Interviewer: The starting design is a nanobody against a rosid protein containing an alpha fucosidase A-like C-terminal domain.

The target sequence is: MQLYTSFSAAVAEMLVQSTTKDLYLLPALPRDKWANGCVKGLKARGGVTVNICWQEGDLEEFGLWSMEENSVKRLHYRGTTITAKISTGKVYTFNRRLKCVKTYSL

The starting nanobody is: DVQLVESGGGVVQPGGSLRLSCVASGYTSSILSTGWYRQAPGKEREKVAHILSDGRTFYADSAKGRFTISRDESKNTVYLQMNSLRPEDTAAYYCRALLLWDFREYWGQGTLVTVSS

Here is the predicted structure of the unmutated complex.
């Protein structure tokens, strides 16, 4: 079971930073103090909401959805960047290598 | 776990109205989406409407203008108000919840709606 915590906005920026088109995953995670955790339902810029989980200081799973509009997002993690096409009304989940592993209908 | 119990189905004449209720219990604060689906005999199950935890709604084309989905958070209940019913609306109606934490789906047992003379 991953550790779940409540976060202020400042703490949220340590886990996900965003612009309209870019999402930076775990950009400032304090690995030695927060080795494991999950945050669910975190609102980000660009009209998206995310779930993010990490284990041993490393990304475990990332979920992403939007109800506002279809969009294209760039996901950034540890030097890797991928482009994801996001349709409204769907949830997309990604593994630690930023591969989309499953989708769900809202 | 989440449990969903539907009610409000029945037999109604064309042009009539019914209100379906879906009462949720268990870890309901983790629900991201609650919706109504229906399945007529010999047909695939299809979405009718959903309501998200933030209040946004979606309606299938067959439901727009006739059906309204709403939520009473104090009762953990989602409603489907169905007006101007047609024989084509005859189906088993199922409540479905999608959880935020793991995207697991939960389904109710269904409630039968029959629209006939």
């Amino acid at each position: 079971m991953q550790l779940y915590t409540s976060f202020s906005a400042a703490v949220a920026e340590m886990l996900v930073q965003s612009t309209t088109k870019d999402l930076y995953l775990l950009p400032a995670l304090p690995r030695d103090k927060w080795a494991n955790g999950c945050v669910k339902g975190l609102k980000a810029r660009g009209g998206v909401t995310v779930n993010i989980c990490w284990q041993e200081g490393d990304l475990e799973e990332f979920g992403l959805w939007s109800m506002e509009e279809n969009s294209v997002k760039r996901l950034h993690y540890r030097g890797t960047t991928i482009t994801a096409k996001i349709s409204t009304g769907k949830v997309y989940t990604f593994n630690r290598r930023l591969k989309c592993v499953k989708t769900y209908s809202l | 776990d989440v449990q969903l119990v539907e009610s409000g189905g029945g037999v109604v004449q064309p042009g009539g109205s019914l209100r379906l209720s879906c009462v949720a219990s268990g870890y309901t604060s983790s629900i991201l989406s609650t919706g109504w689906y229906r399945q007529a005999p010999g047909k695939e199950r299809e979405k009718v409407a959903h309501i998200l935890s933030d209040g946004r709604t979606f309606y299938a084309d067959s439901a727009k203008g006739r059906f309204t989905i709403s939520r009473d958070e104090s009762k953990n209940t989602v409603y489907l108000q169905m007006n101007s019913l047609r024989p084509e609306d005859t189906a088993a109606y199922y409540c479905r919840a999608l959880l935020l934490w793991d995207f697991r789906e939960y389904w109710g047992q269904g409630t039968l709606v029959t629209v006939s003379s």

Numbering is sequential along each chain, with no antibody scheme. How does the design sit?

Designer: Every structure and outcome here is computed, so plausible but untested by experiment. The binder surrounds the target's last residue, L106. Its L32 and S33 in CDR1, H50 and L52 in CDR2, and L98 in CDR3 lie against that leucine, while its K47, H50 and R96 hydrogen-bond to the backbone there. CDR3 also covers the target's strands around K40 and W65, and the binder's R56 forms a salt bridge with target E68.

Interviewer: One step pairs L32F with F103R. Binder L32 touches target W65 and L106, while F103, in CDR3, covers target W65, V91, T93 and Y104. Do these mutations undermine what the design does well?

Designer: Yes, severely, the prediction says. No reliable pose emerges. A charged arginine probably suits that largely hydrophobic patch poorly, but the mutations cannot be judged separately.

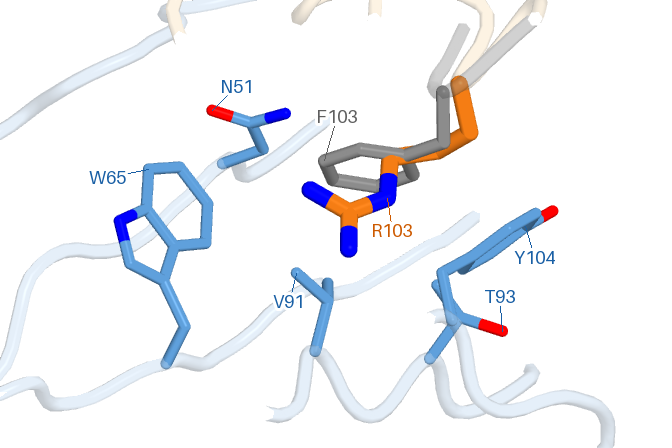
F103R is overlaid on the starting pose near target W65, V91, T93 and Y104, with the old side chain gray, the new one orange and target residues blue. Only one of the repeated predictions is pictured each time, with dashes for its possible hydrogen bonds; only those that persist from model to model count as bonds in the text.

Interviewer: Can you help me understand how L32S with S33D affects recognition? Both original CDR1 residues touch target L106.

Designer: Predicted recognition suffers greatly, and the binder has no convincing placement. Removing a greasy side chain and putting a charge beside the target's leucine could each be costly.

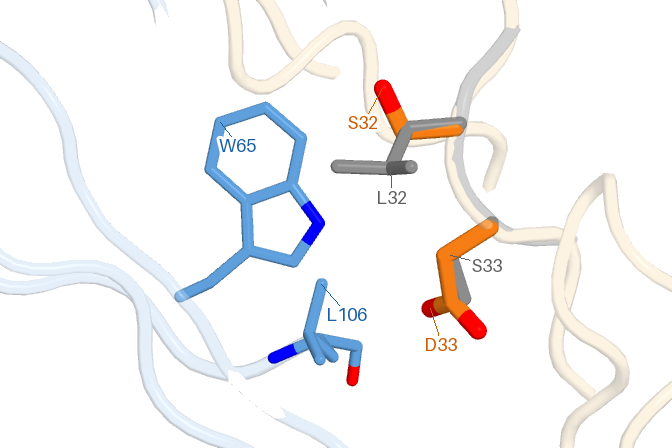
L32S and S33D are overlaid on the starting pose beside target W65 and L106.

Interviewer: In which direction does L32Y with F103D push binding? These again replace the leucine by target W65 and L106 and the ring by V91 and T93.

Designer: Sharply downward in the model, with no dependable pose. Aspartate is a poor stand-in for a ring on a nonpolar surface, though the tyrosine may contribute too.

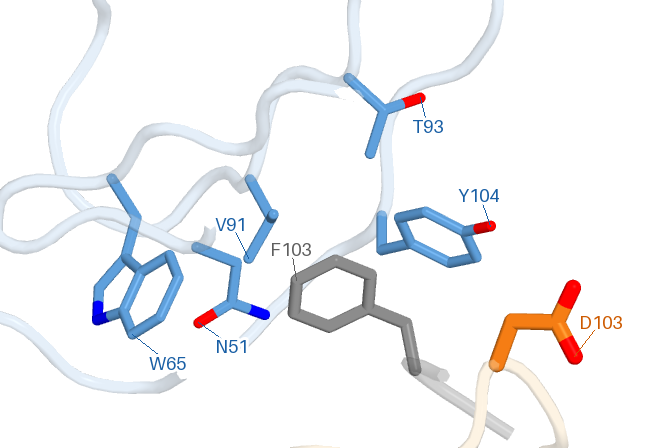
F103D is overlaid on the starting pose near target W65, V91, T93 and Y104.

Interviewer: Binder D54, in CDR2, only grazes target K43. Is D54W a gain-of-affinity mutation?

Designer: No, predicted affinity is about unchanged. The tryptophan rests on target W65 and M67 and hydrogen-bonds to the M67 backbone, but binder L52 loses its contact with M67. That looks like an even trade, and the starting design remains the baseline.

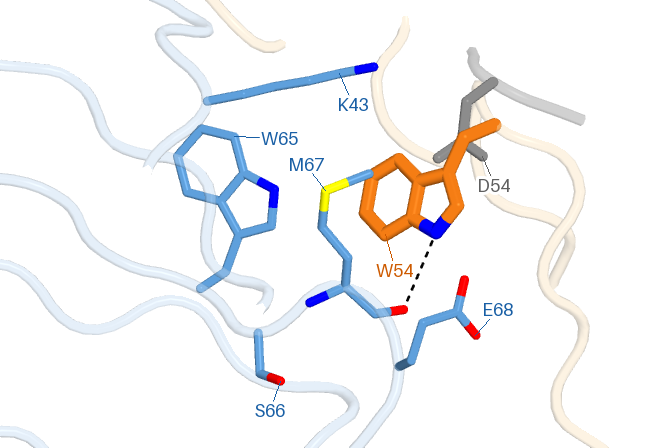
D54W is shown with target K43, W65 and M67.

Interviewer: Binder W101, in CDR3, lies against target Y4 and K40, with a backbone hydrogen bond to K40. Does W101E compromise binding?

Designer: Yes, the predicted loss is large. Glutamate keeps the backbone bond and touches K40, but the Y4 contact goes and no salt bridge appears. The lost packing may matter in this design, though that is only an inference.

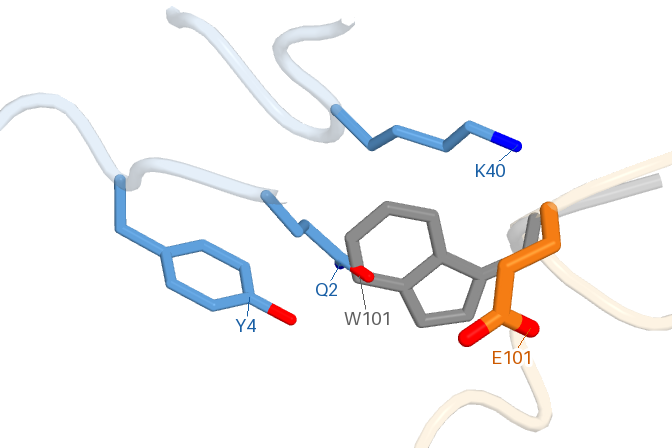
W101E is shown with target Q2, Y4 and K40.

Interviewer: In CDR2, L52 touches target M67 and L106, while S53 has no lasting contact. Does L52V with S53N undermine the baseline?

Designer: No, it is predicted to build on it. Valine keeps M67 and gives up L106, and asparagine makes no lasting contact either. The contacts don't explain the gain or show which mutation supplies it. Both carry forward as the new baseline.

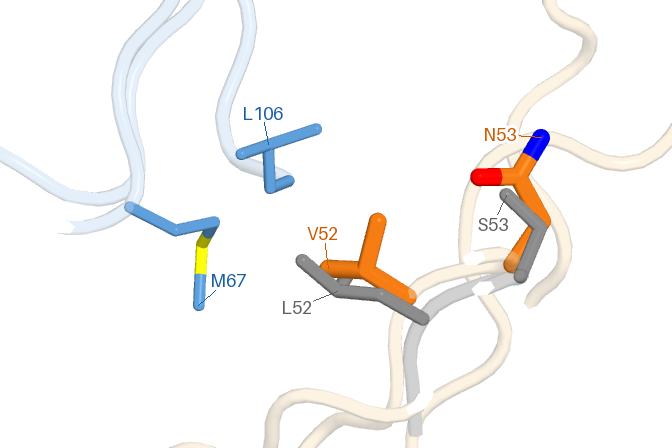
L52V and S53N are shown with target M67 and L106.

Interviewer: What do S33H and D102P do to recognition? The CDR1 serine sits against target L106, and the CDR3 aspartate brushes target Y104.

Designer: Recognition is expected to suffer badly, and the model finds no trustworthy pose. Histidine may crowd L106, while proline may distort the loop that positions binder F103.

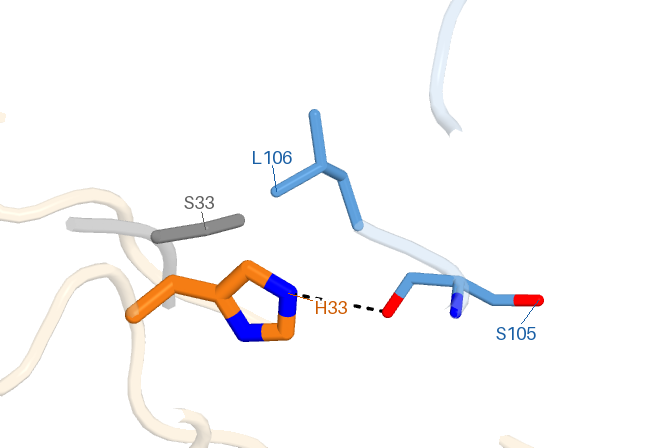
S33H is shown with target S105 and L106.

Interviewer: Which way does S33L with L100N push binding? Besides the serine by target L106, this replaces a CDR3 leucine that rests on target K40 and W65 and bonds through its backbone to N51.

Designer: Steeply downward, as modelled, with no credible placement. One mutation adds bulk and the other makes a nonpolar contact polar, so either could be responsible.

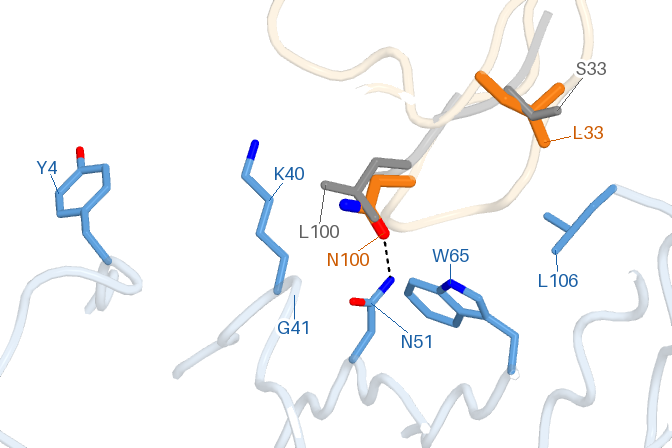
L100N and S33L are shown with target K40, N51, W65 and L106.

Interviewer: Then take S33L alone, at that same contact with target L106. Does it gain affinity?

Designer: No, it greatly reduces predicted affinity, and the pose is again uncertain. This mutation is enough to do the damage. Leucine against leucine sounds attractive, but the space probably takes only a small side chain.

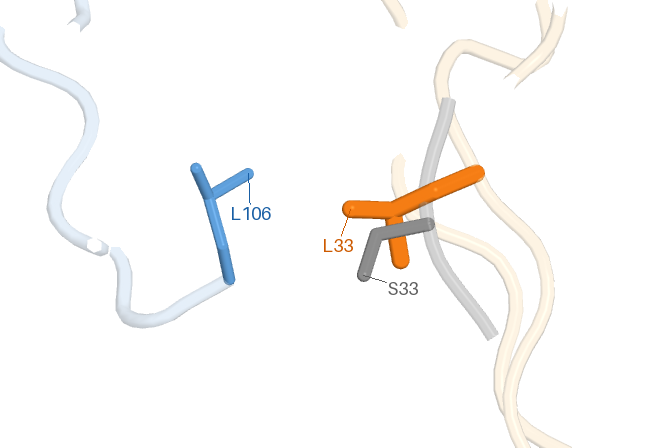
S33L is shown beside target L106.

Interviewer: Binder T57, in CDR2, skims target M67, and L100 lies on target K40 and W65. Does T57I with L100F compromise binding?

Designer: Yes, heavily, in the prediction. Isoleucine makes no stable contact, and binder R56 stops packing against target E68. Phenylalanine keeps the leucine's partners and its backbone bond to N51, so the contacts give little explanation.

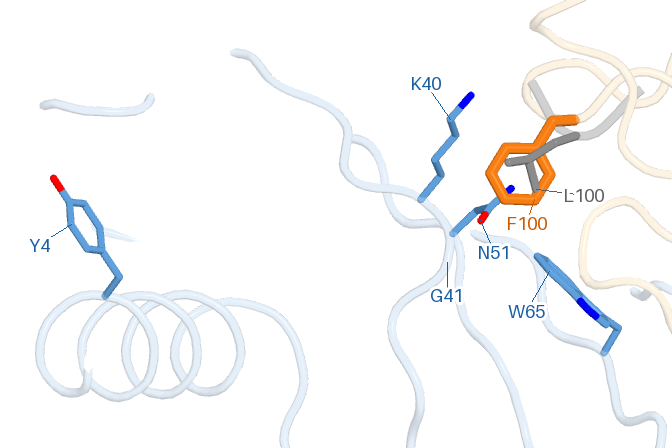
L100F is shown with target K40, G41, N51 and W65.

Interviewer: Does L100Y alone, replacing that leucine on target K40 and W65, undermine the baseline?

Designer: Yes, by a large predicted margin. Tyrosine also keeps those contacts and the N51 bond, and binder R56 again loses its packing on target E68. With both aromatic variants faring badly, I infer that a flat ring fits here less well than a branched aliphatic side chain.

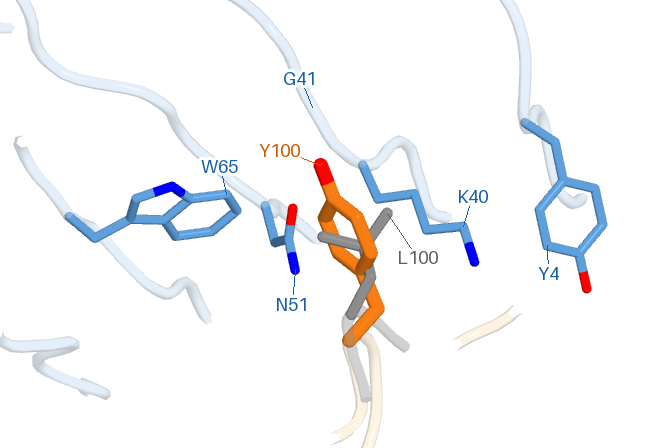
L100Y is shown with target K40, G41, N51 and W65.

Interviewer: How does F103L affect recognition? The binder's ring spans target W65, V91, T93 and Y104.

Designer: Modelled recognition suffers greatly. Leucine keeps V91 and T93 and gains a backbone hydrogen bond to Y104, but no longer packs against W65 or Y104. Binder F58 picks up target M67, while R56 loses its packing on E68 and R96 its bond to L106. Hydrophobicity alone seems insufficient, and the patch probably needs the ring's reach.

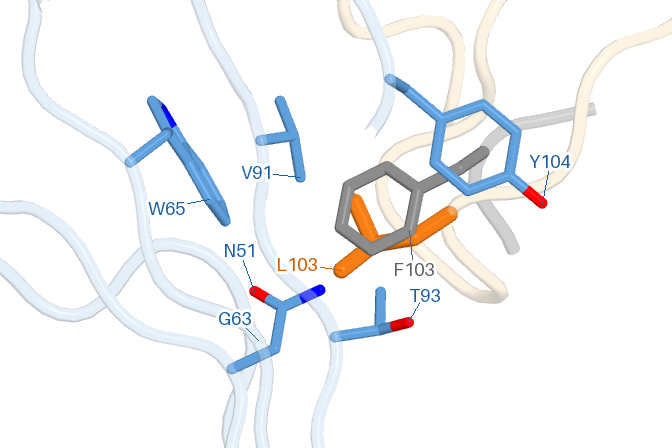
F103L is shown with target W65, V91, T93 and Y104.

Interviewer: Binder R56 touches target M67 and pairs with E68, and L98 touches target L106. Where does R56Y with L98Y push binding?

Designer: Far downward, by prediction, leaving no reliable pose. Tyrosine at 98 might crowd L106, and tyrosine at 56 cannot form a salt bridge, but this step isolates neither effect.

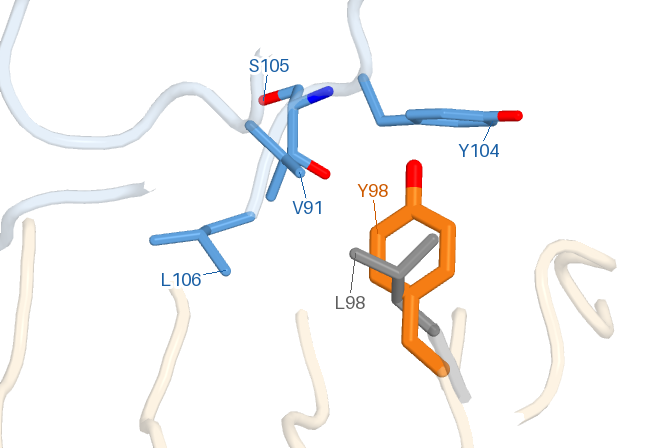
L98Y is overlaid on the baseline pose near target V91, Y104, S105 and L106.

Interviewer: Back in CDR1, L32 touches target W65 and L106, and S33 touches L106. Does L32Y with S33V gain affinity?

Designer: No, computed affinity falls a long way. Tyrosine hydrogen-bonds to W65 and packs against W65, M67 and L106, yet valine only brushes M67 and L106. Binder H50 loses both its bond and its packing with L106, and binder K47 loses a bond to target S105. The added bulk may displace the target's tail.

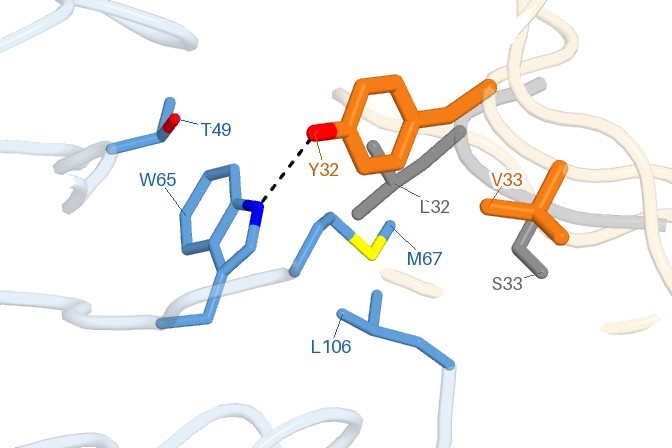
L32Y and S33V are shown with target W65, M67 and L106.

Interviewer: Does R56K compromise binding? The binder's arginine touches target M67 and E68 and makes that salt bridge.

Designer: No, it is predicted to match the baseline, which stays as it is. Lysine keeps only the M67 contact, suggesting that the link to E68 contributes little. Exposed salt bridges often do, because water competes for both charges.

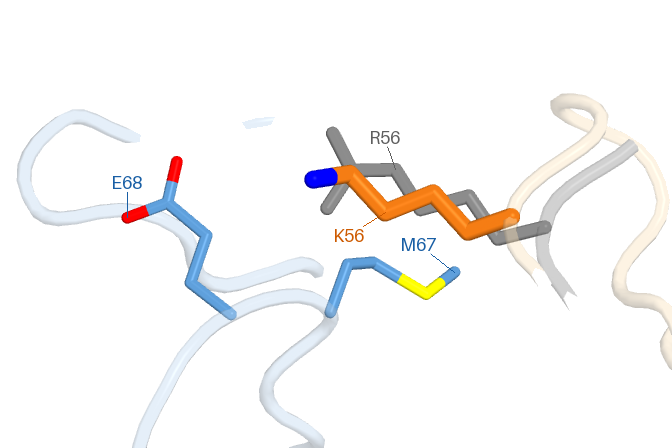
R56K is shown with target M67 and E68.

Interviewer: Binder F58, in CDR2, has no persistent contact, while W101 lies on target Y4 and K40. Does F58G with W101D undermine the baseline?

Designer: No, the model has it improving, and both mutations carry forward. Glycine makes no persistent contact, and aspartate keeps only the backbone bond to K40. Binder H50 also loses its bond to target L106, and R56 its packing on E68. Contacts don't explain this gain, and neither mutation can take the credit alone. It does show that the tryptophan is dispensable in this setting, despite the result with glutamate.

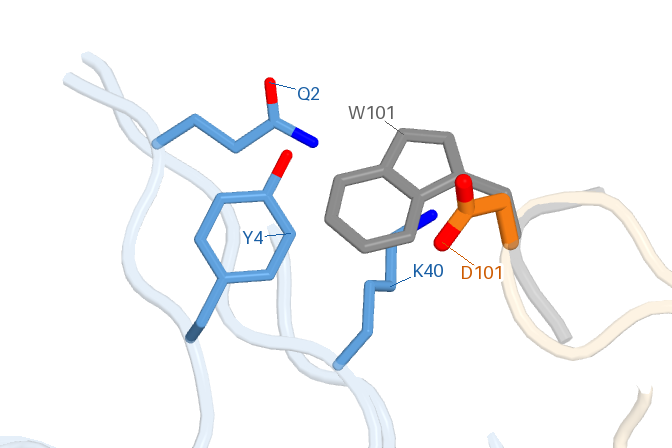
W101D is shown with target Q2, Y4 and K40.

Interviewer: Binder H50 now just packs against target L106. What is the effect of H50L on recognition?

Designer: Predicted recognition improves, making this the baseline. Leucine touches both M67 and L106, although binder K47 loses a bond to target S105. With the histidine no longer hydrogen-bonding there, a nonpolar side chain probably suits those two greasy neighbours better.

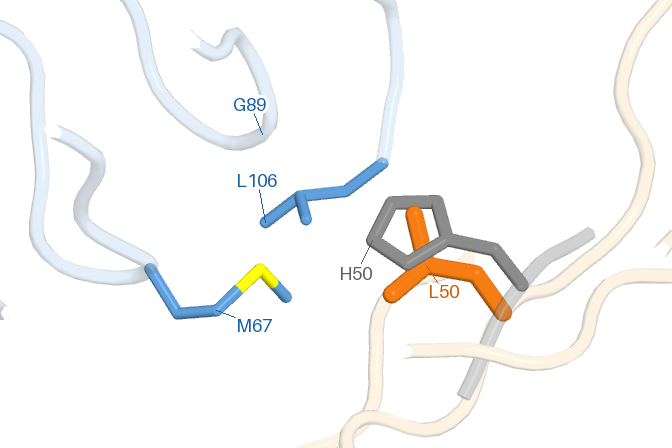
H50L is shown with target M67, G89 and L106.

Interviewer: Binder S33 touches target L106, and L100 covers target K40, G41 and W65. In which direction does S33T with L100S push binding?

Designer: Strongly downward, the model says. Threonine still touches L106, but serine at 100 only grazes K40 and N51. Binder F103 loses target W65, and R56 loses its M67 hydrogen bond and E68 salt bridge. I suspect the missing leucine packing, without being able to clear the threonine.

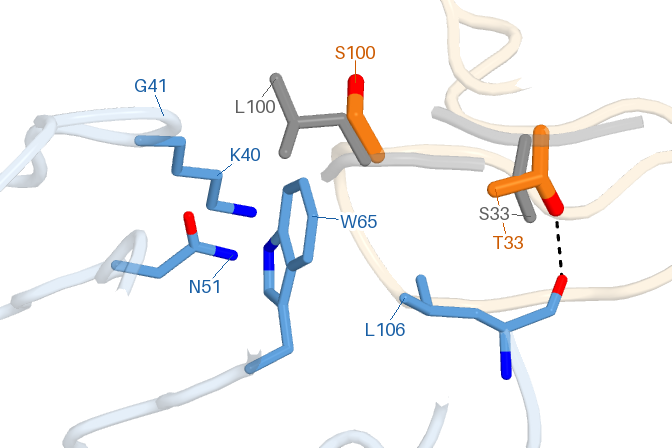
L100S and S33T are shown with target K40, G41, N51, W65 and L106.

Interviewer: Binder D101 bonds through its backbone to target K40, and D102 brushes target Y104. Does D101W with D102S gain affinity?

Designer: No, it reduces predicted affinity. Tryptophan keeps the backbone bond and restores packing on K40, while serine still only brushes Y104. The contacts don't account for the drop. Removing two negative charges near a lysine might, but that is speculation.

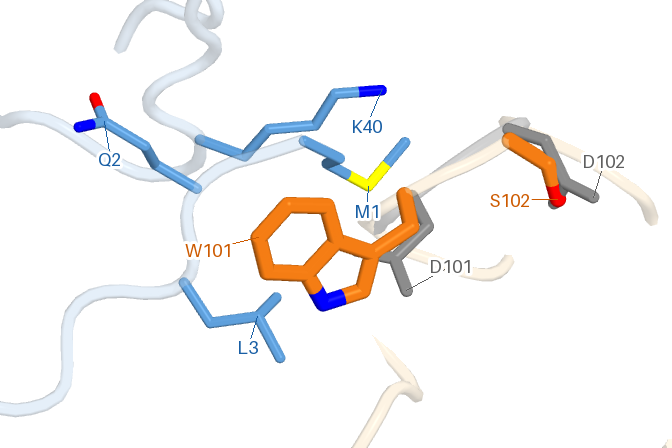
D101W and D102S are shown with target M1, Q2, L3 and K40.

Interviewer: Which design comes out best overall?

Designer: The one carrying H50L, L52V, S53N, F58G and W101D. It is predicted to bind far better than the start, with a confidently modelled interface.

Its sequence is: DVQLVESGGGVVQPGGSLRLSCVASGYTSSILSTGWYRQAPGKEREKVALIVNDGRTGYADSAKGRFTISRDESKNTVYLQMNSLRPEDTAAYYCRALLLDDFREYWGQGTLVTVSS

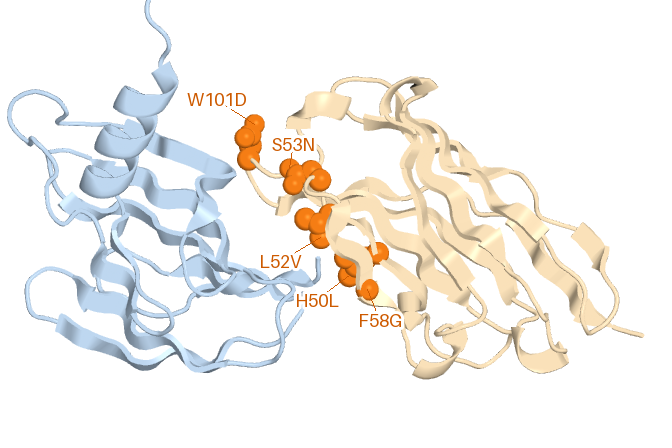
The final complex is shown with the target pale blue, the binder pale orange and the side chains that differ from the start as orange spheres.

Interviewer: So what does this target want from a binder?

Designer: The predictions favor a snug, mostly nonpolar enclosure for target L106, made by binder L32, a small S33, L50 and L98, with K47 and R96 hydrogen-bonding to the target's backbone. Binder L50 and V52 cover target M67. Across the strands, they favor leucine at binder position 100 against target K40, G41 and W65, and phenylalanine at 103 over W65, V91, T93 and Y104. Backbone bonds from binder 100 to target N51 and from 101 to K40 hold that loop alongside. Aspartate serves at 101, at least together with G58.

Binder D54 and R56 form salt bridges with target K43 and E68, but each position tolerates a replacement in an earlier baseline. The predictions argue against bulk at binder position 33, aromatic or small polar residues at 100, and giving up the ring at 103, though some of that evidence comes from paired mutations.